Mutating an antibody Fv against ribosomal protein bS6

The target was bS6, a protein of the small ribosomal subunit, from Actinomycetes. The binding site covered several beta strands and an adjoining loop.

Target sequence: MSVSTAPRHYELLLILDPNLDERTVSPSIDTFLNVIRQGGGSVENVDIWGKRRLAFEIRKNPEGIYAVIKVTAASATVDELDRQLNLNESVLRTKITRTPEKIRVRRTRNSKK

Starting Fv: VH: QVQLQESGPGLVKPSETLSLTCTVSGFSISSSSLHWVRQAPGKGLEWLGVIYASGKTYYNTPFTSRLTISVDTSKNQFSLKLSSVTAADTAVYYCARNGDRYLGHWGQGTLVTVSS VL: EIVLTQSPDFQSVTPKEKVTITCRASQSVIDFLHWYQQKPDQSPKLLIKHASELVSGIPSRFSGSGSGTDFTLTINSLEAEDAATYYCQQGLELPLTFGQGTKLEIK

The predicted pose of the binder on its target:
């Protein structure tokens, strides 16, 4: 079993054009997330945080719409999603963070066997 | 190479306007944003506001009625004006250059005392 | 606004010891958490950006870790020159906010 191709947990921050109609944000994100589904991954959560004031402008925008997306997928699938997102003019910035696996503490009972 | 230097009067009377200048070099003011931060004696850091490269400004909520931040690109200078000062405005005032969501370069700071 | 709470407020430490300072955010800042050192009568100096990226010129005894709401600054072998006040700062959104500071003294 190759561990290097195993799905991992990722958190993706999107910063989107602040002028987008809120009615189009969620459908547009869902369309991009088909990359995850087609790659055999799963979308765990999509959270639209809404418009926030940026610490510095991105493409002359002092604000952006924040969306936080949690997925479980192979790293290559997440990389492809990131690539496609960065081609879209409404996507100001992406940031991908790998969520660490929960550290499992083995109980001493198992060590007695 | 990147340098920022605050200047202005060290003493301001209550109810008057505090006016400071931040002179910069080593970076393009058209490609960076500039923040103002202050620190009362013995206290922590308090963010005041930002001027973006576009010239747009945003001020921390307590200061929205009293604070003006501006830029003169021909002089490589940023300015801060804080009106109607009281003793609570006594602090060291810093200008700082924005990096990628962090304040990477700070001026030396200038102490402003509000006293009669 | 995002509140940052540091712990401890003050610590007296012996040179060569390991020092750990924590910063907790009231909501996720992802990894937009930065650490500054401020010595008496000096301006703050950036040490760590984006939770764990050591700034060029900062000694390797400094390190940072964490993401989301819980962050740690570590000094692995304290030097006398490290006596200072340390601040965390979030850069996710305006207003920028700072932790209340942690003062380290040498014993």
């Amino acid at each position: 079993m190759s561990v290097s191709t195993a799905p991992r947990h990722y958190e993706l921050l999107l910063i989107l054009d602040p002028n987008l109609d809120e009615r189009t944000v969620s459908p547009s994100i869902d369309t991009f997330l088909n990359v995850i589904r087609q790659g055999g991954g799963s979308v765990e959560n999509v959270d639209i945080w809404g418009k926030r004031r940026l610490a510095f402008e991105i493409r002359k925008n002092p604000e952006g719409i924040y969306a936080v997306i949690k997925v479980t997928a192979a790293s290559a699938t997440v990389d492809e999603l990131d690539r496609q997102l960065n081609l879209n003019e409404s996507v100001l910035r992406t940031k991908i963070t790998r969520t660490p696996e929960k550290i499992r503490v083995r109980r001493t009972r198992n060590s007695k066997k | 190479q990147v340098q920022l230097q605050e200047s202005g009067p060290g003493l301001v009377k209550p109810s008057e306007t505090l006016s400071l200048t931040c002179t910069v070099s080593g970076f393009s003011i058209s490609s960076s944003s500039l923040h103002w931060v202050r620190q009362a004696p013995g206290k922590g850091l308090e963010w005041l506001g930002v001027i973006y490269a576009s010239g747009k400004t945003y001020y921390n909520t307590p200061f929205t009625s009293r604070l003006t931040i501006s830029v003169d690109t021909s002089k490589n200078q940023f300015s801060l004006k804080l009106s109607s000062v009281t003793a609570a405005d006594t602090a060291v005032y810093y200008c700082a250059r924005n990096g990628d969501r962090y304040l990477g370069h700070w001026g030396q700071g200038t102490l402003v005392t509000v006293s009669s | 606004e995002i509140v940052l709470t540091q712990s401890p407020d003050f610590q007296s430490v012996t040179p060569k010891e390991k020092v750990t300072i924590t910063c907790r955010a009231s909501q996720s800042v992802i990894d937009f958490l930065h650490w500054y050192q401020q010595k008496p009568d000096q301006s703050p100096k950036l040490l760590i950006k984006h939770a764990s990226e050591l700034v060029s010129g900062i000694p390797s005894r400094f390190s940072g870790s964490g993401s989301g709401t819980d962050f740690t600054l570590t000094i692995n072998s304290l030097e006398a020159e490290d006596a200072a006040t340390y601040y965390c700062q979030q850069g996710l959104e305006l207003p920028l906010t700072f932790g209340q500071g942690t003062k380290l003294e040498i014993k």

All structures and binding effects described here were computed, and none was measured. Binder residues carry H: for the heavy chain or L: for the light chain, and residues without a prefix belong to the target. Numbering is sequential along each chain shown and follows no antibody scheme. Each mutant was made from, and compared with, the current lead, meaning the best design up to that point.

1. L:Ile30Phe put an aromatic ring in CDR-L1, where the isoleucine had rested against Leu13. With it in place, predicted binding was much stronger than for the starting design. The ring reached Glu11, Leu12, Leu13, Val68, Lys95 and Thr97, and nearby L:Ser28 gained a hydrogen bond to Glu11. Covering this patch of the strands probably outweighed the losses elsewhere, which included a salt bridge from H:Asp100 to Arg93. This mutant became the current lead.

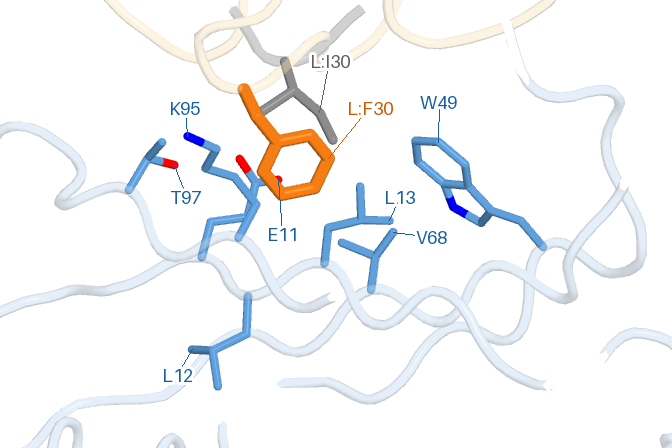
L:Ile30Phe beside Leu13, Val68, Lys95 and Thr97, with the old side chain gray, the new one orange and target residues blue. Dashes in these pictures mark polar contacts in a single prediction; a bond that most other predictions lack is treated as absent in the text.

2. H:Ser54Ala removed a CDR-H2 hydroxyl that had hydrogen bonded to Glu57. Here the mutation lowered predicted binding, and it was not kept. Alanine only grazed Glu57. A new backbone hydrogen bond from H:Ala53 to that glutamate apparently did not make up for the lost side-chain bond.

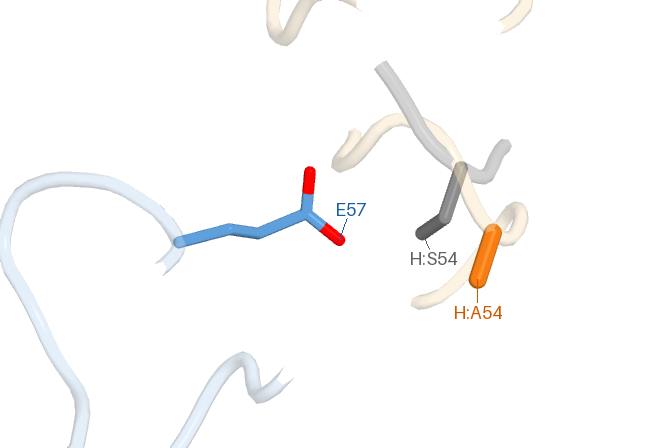
H:Ser54Ala next to Glu57.

3. H:Ala53Pro in CDR-H2 came together with L:Glu93Met in CDR-L3. The alanine had scarcely reached Glu57, while the glutamate had formed a salt bridge with Arg52. When both were applied, binding was predicted to go up, and the double mutant became the current lead. Proline sat against Glu57, and methionine lay across Trp49, Arg52 and Tyr66. Proline may have steadied its loop, and methionine may have suited the aromatic surroundings better than a charge did, but neither mutation was tested alone.

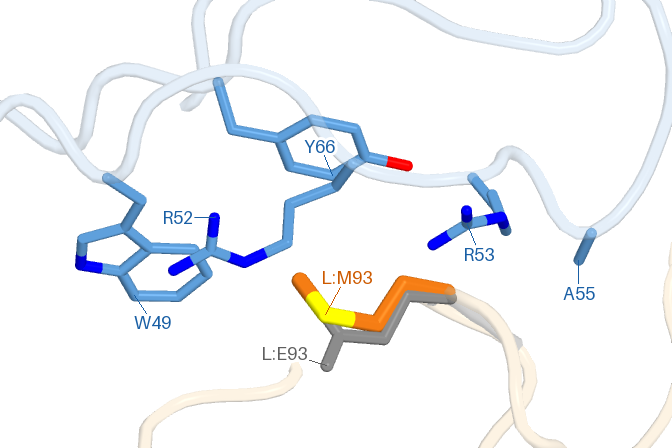
L:Glu93Met among Trp49, Arg52 and Tyr66.

4. L:Phe30Leu and L:Leu94Trp changed CDR-L1 and CDR-L3. The phenylalanine had covered the patch around Leu13, and the leucine had touched Arg53, Leu54 and Ala55, with a backbone-to-backbone hydrogen bond to Arg53. The pair was tried, and binding dropped sharply, per the model, so the current lead stood. The mutant could not be placed reliably on the target. Lost coverage at L:30 and crowding at L:94 were both plausible causes.

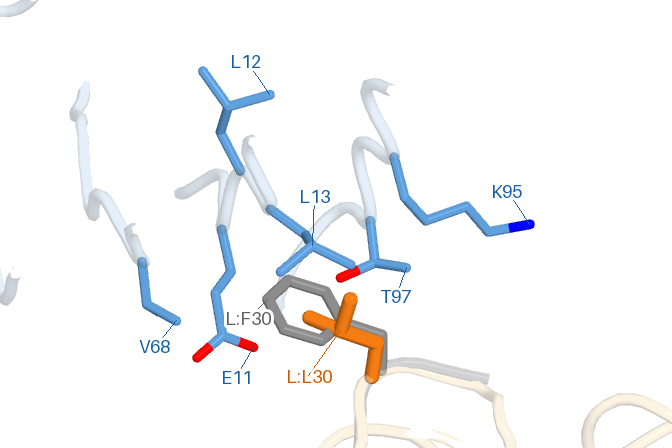
L:Phe30Leu near Leu13, Val68 and Lys95, with the mutant laid onto the earlier design's pose.

5. H:Asn98Gln and H:Arg101Lys were conservative changes in CDR-H3. The asparagine had hydrogen bonded to the Ala55 backbone, and the arginine had touched Phe56 and the similarly charged Arg93. In the prediction, this mutant looked like a step backward, and it was set aside. Glutamine kept the hydrogen bond. Lysine stayed on Phe56 and near Arg93 but no longer packed against the latter, so it may have kept the repulsion with less contact to offset it. The two effects could not be separated.

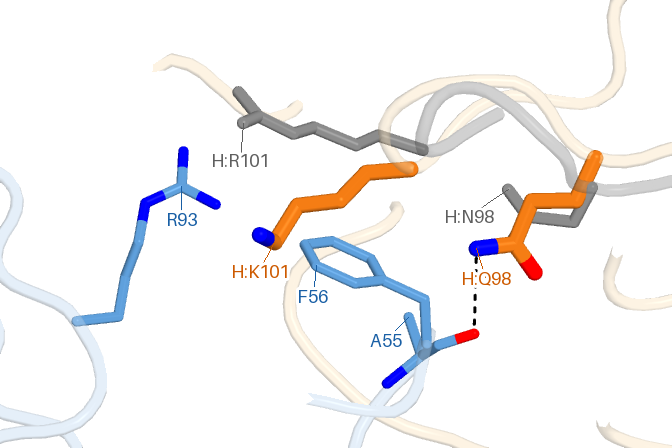
H:Asn98Gln and H:Arg101Lys with Ala55, Phe56 and Arg93.

6. H:Tyr52Phe and H:Lys56Phe both fell in CDR-H2. The tyrosine had hydrogen bonded to the Leu54 backbone and touched Phe56, Glu57 and Pro62, while the lysine had leaned on Pro62. With both in place, modelled binding was much weaker than for the current lead. H:Phe56 still touched Pro62, but H:Phe52 lost that contact and the hydrogen bond, and H:Asn98 lost its bond to Ala55. The missing hydroxyl was a likely contributor, although it was not tested separately.

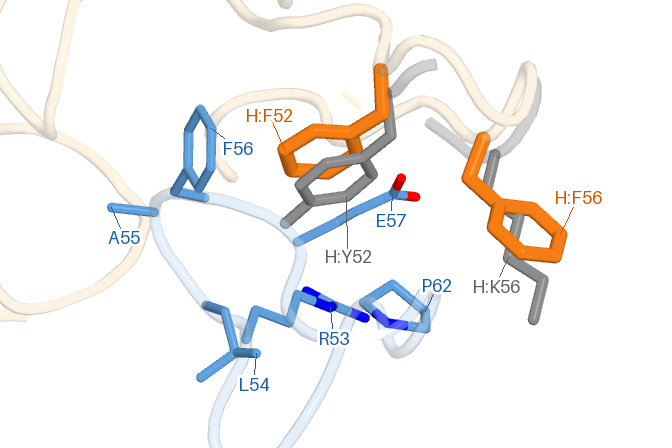
H:Tyr52Phe and H:Lys56Phe beside Leu54, Phe56, Glu57 and Pro62.

7. H:Ile29Val shortened a CDR-H1 residue that had no consistent contact with the target. Here the mutation lowered computed binding. Valine also stayed off the target, while H:Asn98 gained contact with Phe56 and H:Asp100 regained its salt bridge to Arg93. The contacts did not explain the decline.

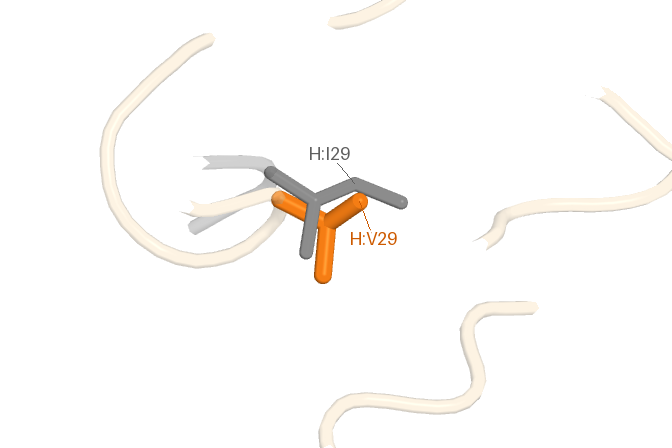
H:Ile29Val, with no target residue close enough to be drawn.

8. H:Ser54Asp put a carboxylate in place of the serine that had hydrogen bonded to Glu57. When it was applied, binding was expected to go down steeply. Two negative charges now lay close together. H:Tyr52 lost contact with Phe56, and the hydrogen bonds from H:Asn98 to Ala55 and from L:Leu94 to Arg53 disappeared. Repulsion probably disturbed the fit along this whole stretch of the target.

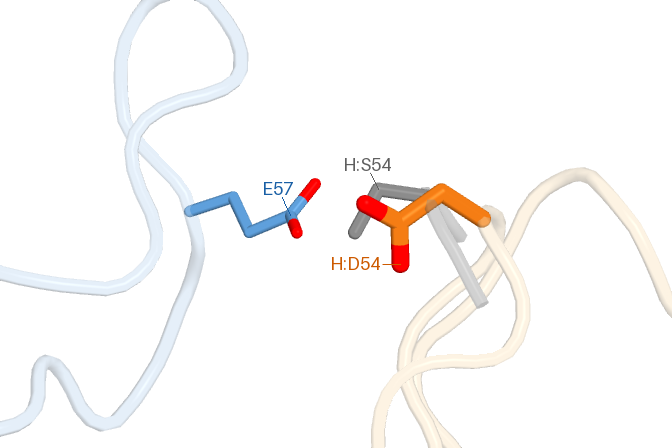
H:Ser54Asp next to Glu57.

9. L:Phe32Pro replaced a CDR-L1 ring that had lain against Arg93 and Lys95. It was tried, and binding fell a long way, per the model. Proline made no lasting target contact, and H:Asn98 lost its bond to Ala55. The ring had probably offered a useful surface to the two long basic side chains, and proline may also have distorted the loop carrying L:Phe30.

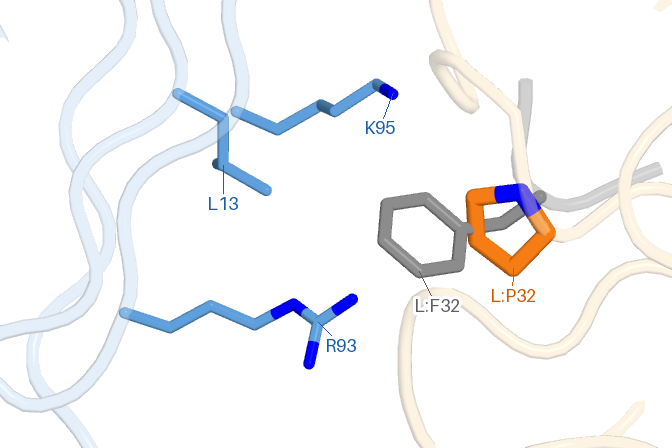
L:Phe32Pro with Leu13, Arg93 and Lys95.

10. H:Ser33Leu enlarged a CDR-H1 residue that had only brushed Ala55, Phe56 and Glu57. As modelled, the mutant looked like a large step backward. Leucine reached Phe56, but H:Tyr52 lost its own contact with that ring, suggesting that the added bulk displaced a more useful interaction.

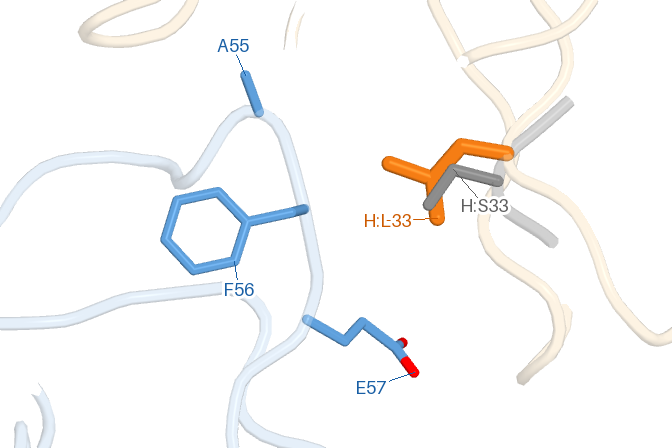
H:Ser33Leu facing Ala55, Phe56 and Glu57.

11. H:Pro53Lys put a positive charge where proline had rested on Glu57. With it in place, predicted binding was about the same as for the current lead, and proline was retained. Lysine hardly touched Glu57 and formed no salt bridge, while L:Leu92 picked up Leu13. An opposite charge that was merely nearby seemed to add little.

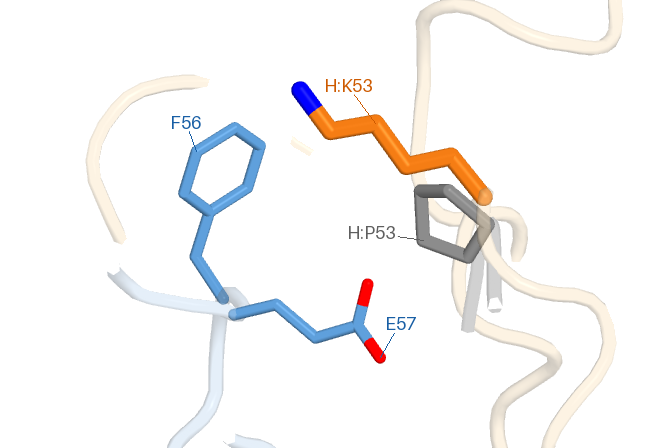
H:Pro53Lys near Phe56 and Glu57.

12. H:Tyr58Trp enlarged a CDR-H2 ring that had lain against Arg53. Here the mutation kept computed binding steady and was not carried forward. Tryptophan touched the same arginine and nothing new, so either ring appeared adequate.

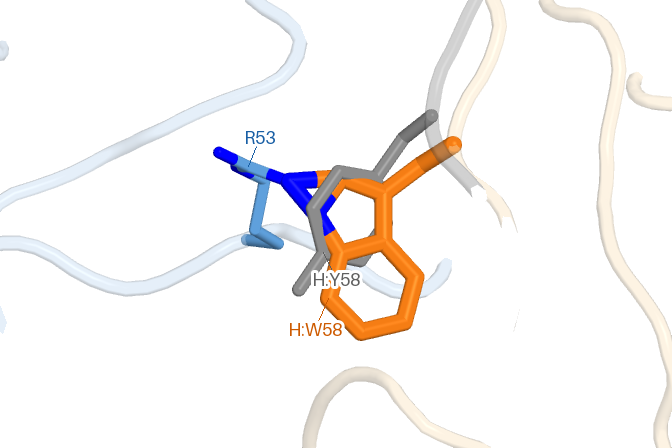
H:Tyr58Trp beside Arg53.

13. H:Arg101Trp was combined with L:Met93Val. The arginine had touched Phe56 and Arg93, and the methionine had spanned Trp49, Arg52 and Tyr66. When both were applied, predicted binding stayed flat, and the current lead was unchanged. Tryptophan reached Ile15, Leu54, Phe56 and Ile58, and H:Asp100 paired with Arg93. However, valine fell short of Trp49, and H:Tyr52 lost Phe56. Gains and losses may have cancelled.

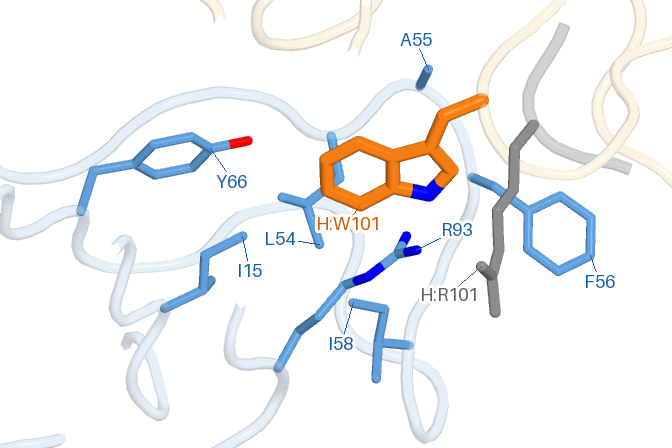
H:Arg101Trp among Ile15, Leu54, Phe56, Ile58 and Arg93.

14. L:Phe30Val put a small branched side chain in place of the ring spanning Leu13, Val68 and their neighbours. It was tried, and modelled binding dropped sharply. Valine only skimmed Glu11, Leu13 and Thr97, and was apparently too short to cover the patch.

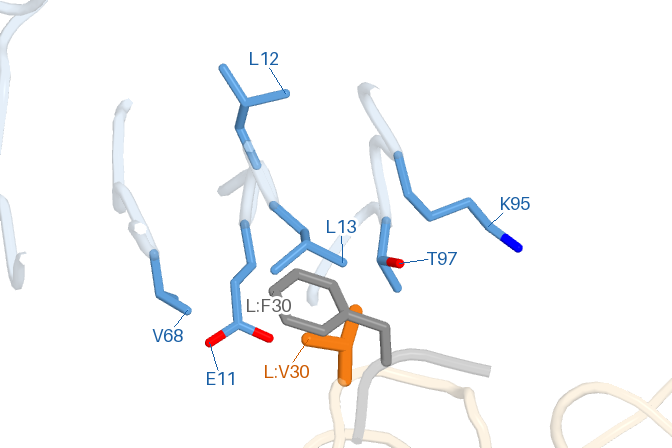
L:Phe30Val with Glu11, Leu13, Val68 and Thr97.

15. L:Phe30Met exchanged the same ring, over the same patch, for a long, flexible side chain. This mutant looked like a major step backward in the prediction. No dependable binding arrangement emerged, so its contacts could not be read. Together with the valine result, this suggested that hydrophobic character alone could not replace a broad, flat ring.

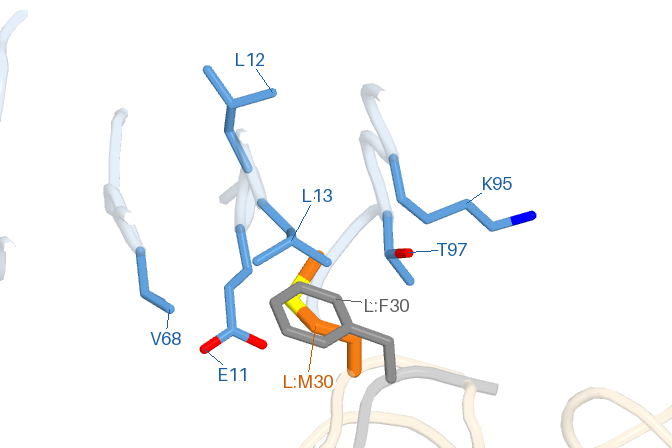
L:Phe30Met with Leu13, Val68, Lys95 and Thr97.

16. H:Ser54Arg replaced the hydroxyl bonded to Glu57 with a long, positive side chain. With it in place, expected binding was about the same as for the current lead, which kept its serine. Arginine formed a salt bridge with Glu57, lay against Lys60 and hydrogen bonded to that residue's backbone. The cost of ordering and desolvating the arginine may have offset these additions.

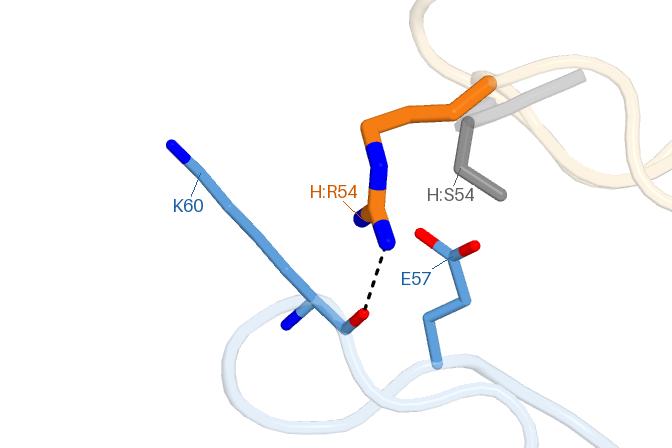
H:Ser54Arg with Glu57 and Lys60.

17. H:Arg101Thr put a small, neutral residue where arginine had touched Phe56 and sat close to the positive Arg93. Here the mutation raised predicted binding, and the mutant became the current lead. Threonine fitted against Ala55 and Phe56, H:Ser33 and H:Asp100 also closed on Phe56, and H:Asp100 formed its salt bridge with Arg93, although H:Asn98 lost its bond to Ala55. Relief of repulsion and closer packing probably both helped. The salt bridge alone was an unlikely explanation, since it had also appeared in mutants 7 and 13.

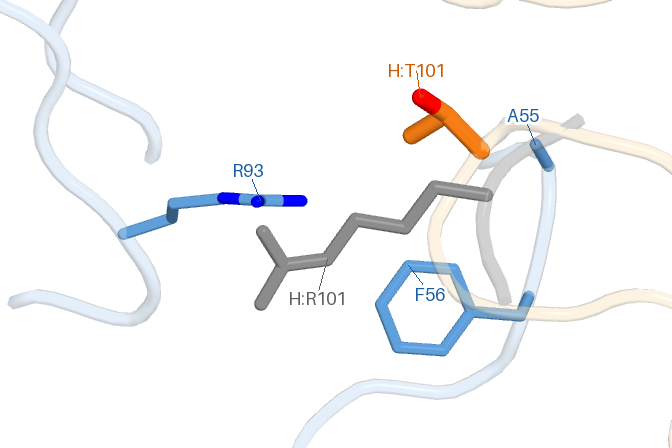
H:Arg101Thr with Ala55, Phe56 and Arg93.

The best design overall was mutant 17, which carried H:Ala53Pro, H:Arg101Thr, L:Ile30Phe and L:Glu93Met. It was predicted to bind far better than the starting Fv, and its interface was modelled with confidence.

Final Fv: VH: QVQLQESGPGLVKPSETLSLTCTVSGFSISSSSLHWVRQAPGKGLEWLGVIYPSGKTYYNTPFTSRLTISVDTSKNQFSLKLSSVTAADTAVYYCARNGDTYLGHWGQGTLVTVSS VL: EIVLTQSPDFQSVTPKEKVTITCRASQSVFDFLHWYQQKPDQSPKLLIKHASELVSGIPSRFSGSGSGTDFTLTINSLEAEDAATYYCQQGLMLPLTFGQGTKLEIK

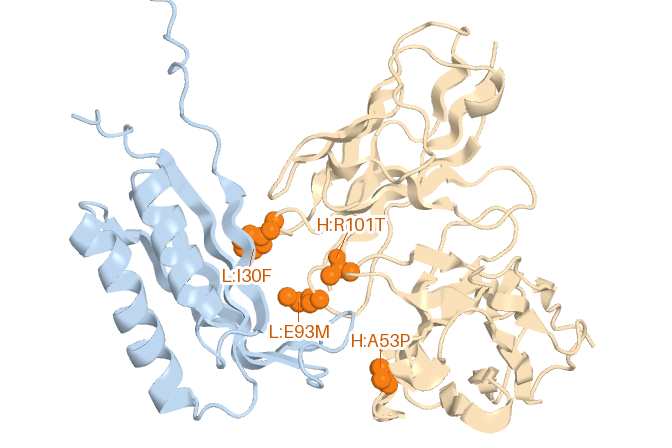
The whole final complex, with the target pale blue, the binder pale orange and side chains that differ from the start as orange spheres.

On the target's strands, the predictions favored broad packing by the light chain. The clearest preference was for phenylalanine at L:30, over Leu13 and Val68, supported by L:Phe32 against Arg93 and Lys95. L:Leu92 and L:Met93 covered Trp49 and Tyr66, L:Asp31 paired with Lys95, and L:Leu94 bonded to the Arg53 backbone, though their individual contributions were not isolated.

Around the target's loop, the predictions favored tyrosine at H:52, a side-chain hydrogen bond donor for Glu57 at H:54, and small, neutral residues at H:33 and H:101 beside Phe56. H:53 accepted proline or lysine, and H:58 accepted tyrosine or tryptophan. The changes to avoid, by these predictions, were removing the ring at L:30, putting proline at L:32, adding bulk at H:33, shortening H:Ile29, and placing negative charge near Glu57 or positive charge near Arg93.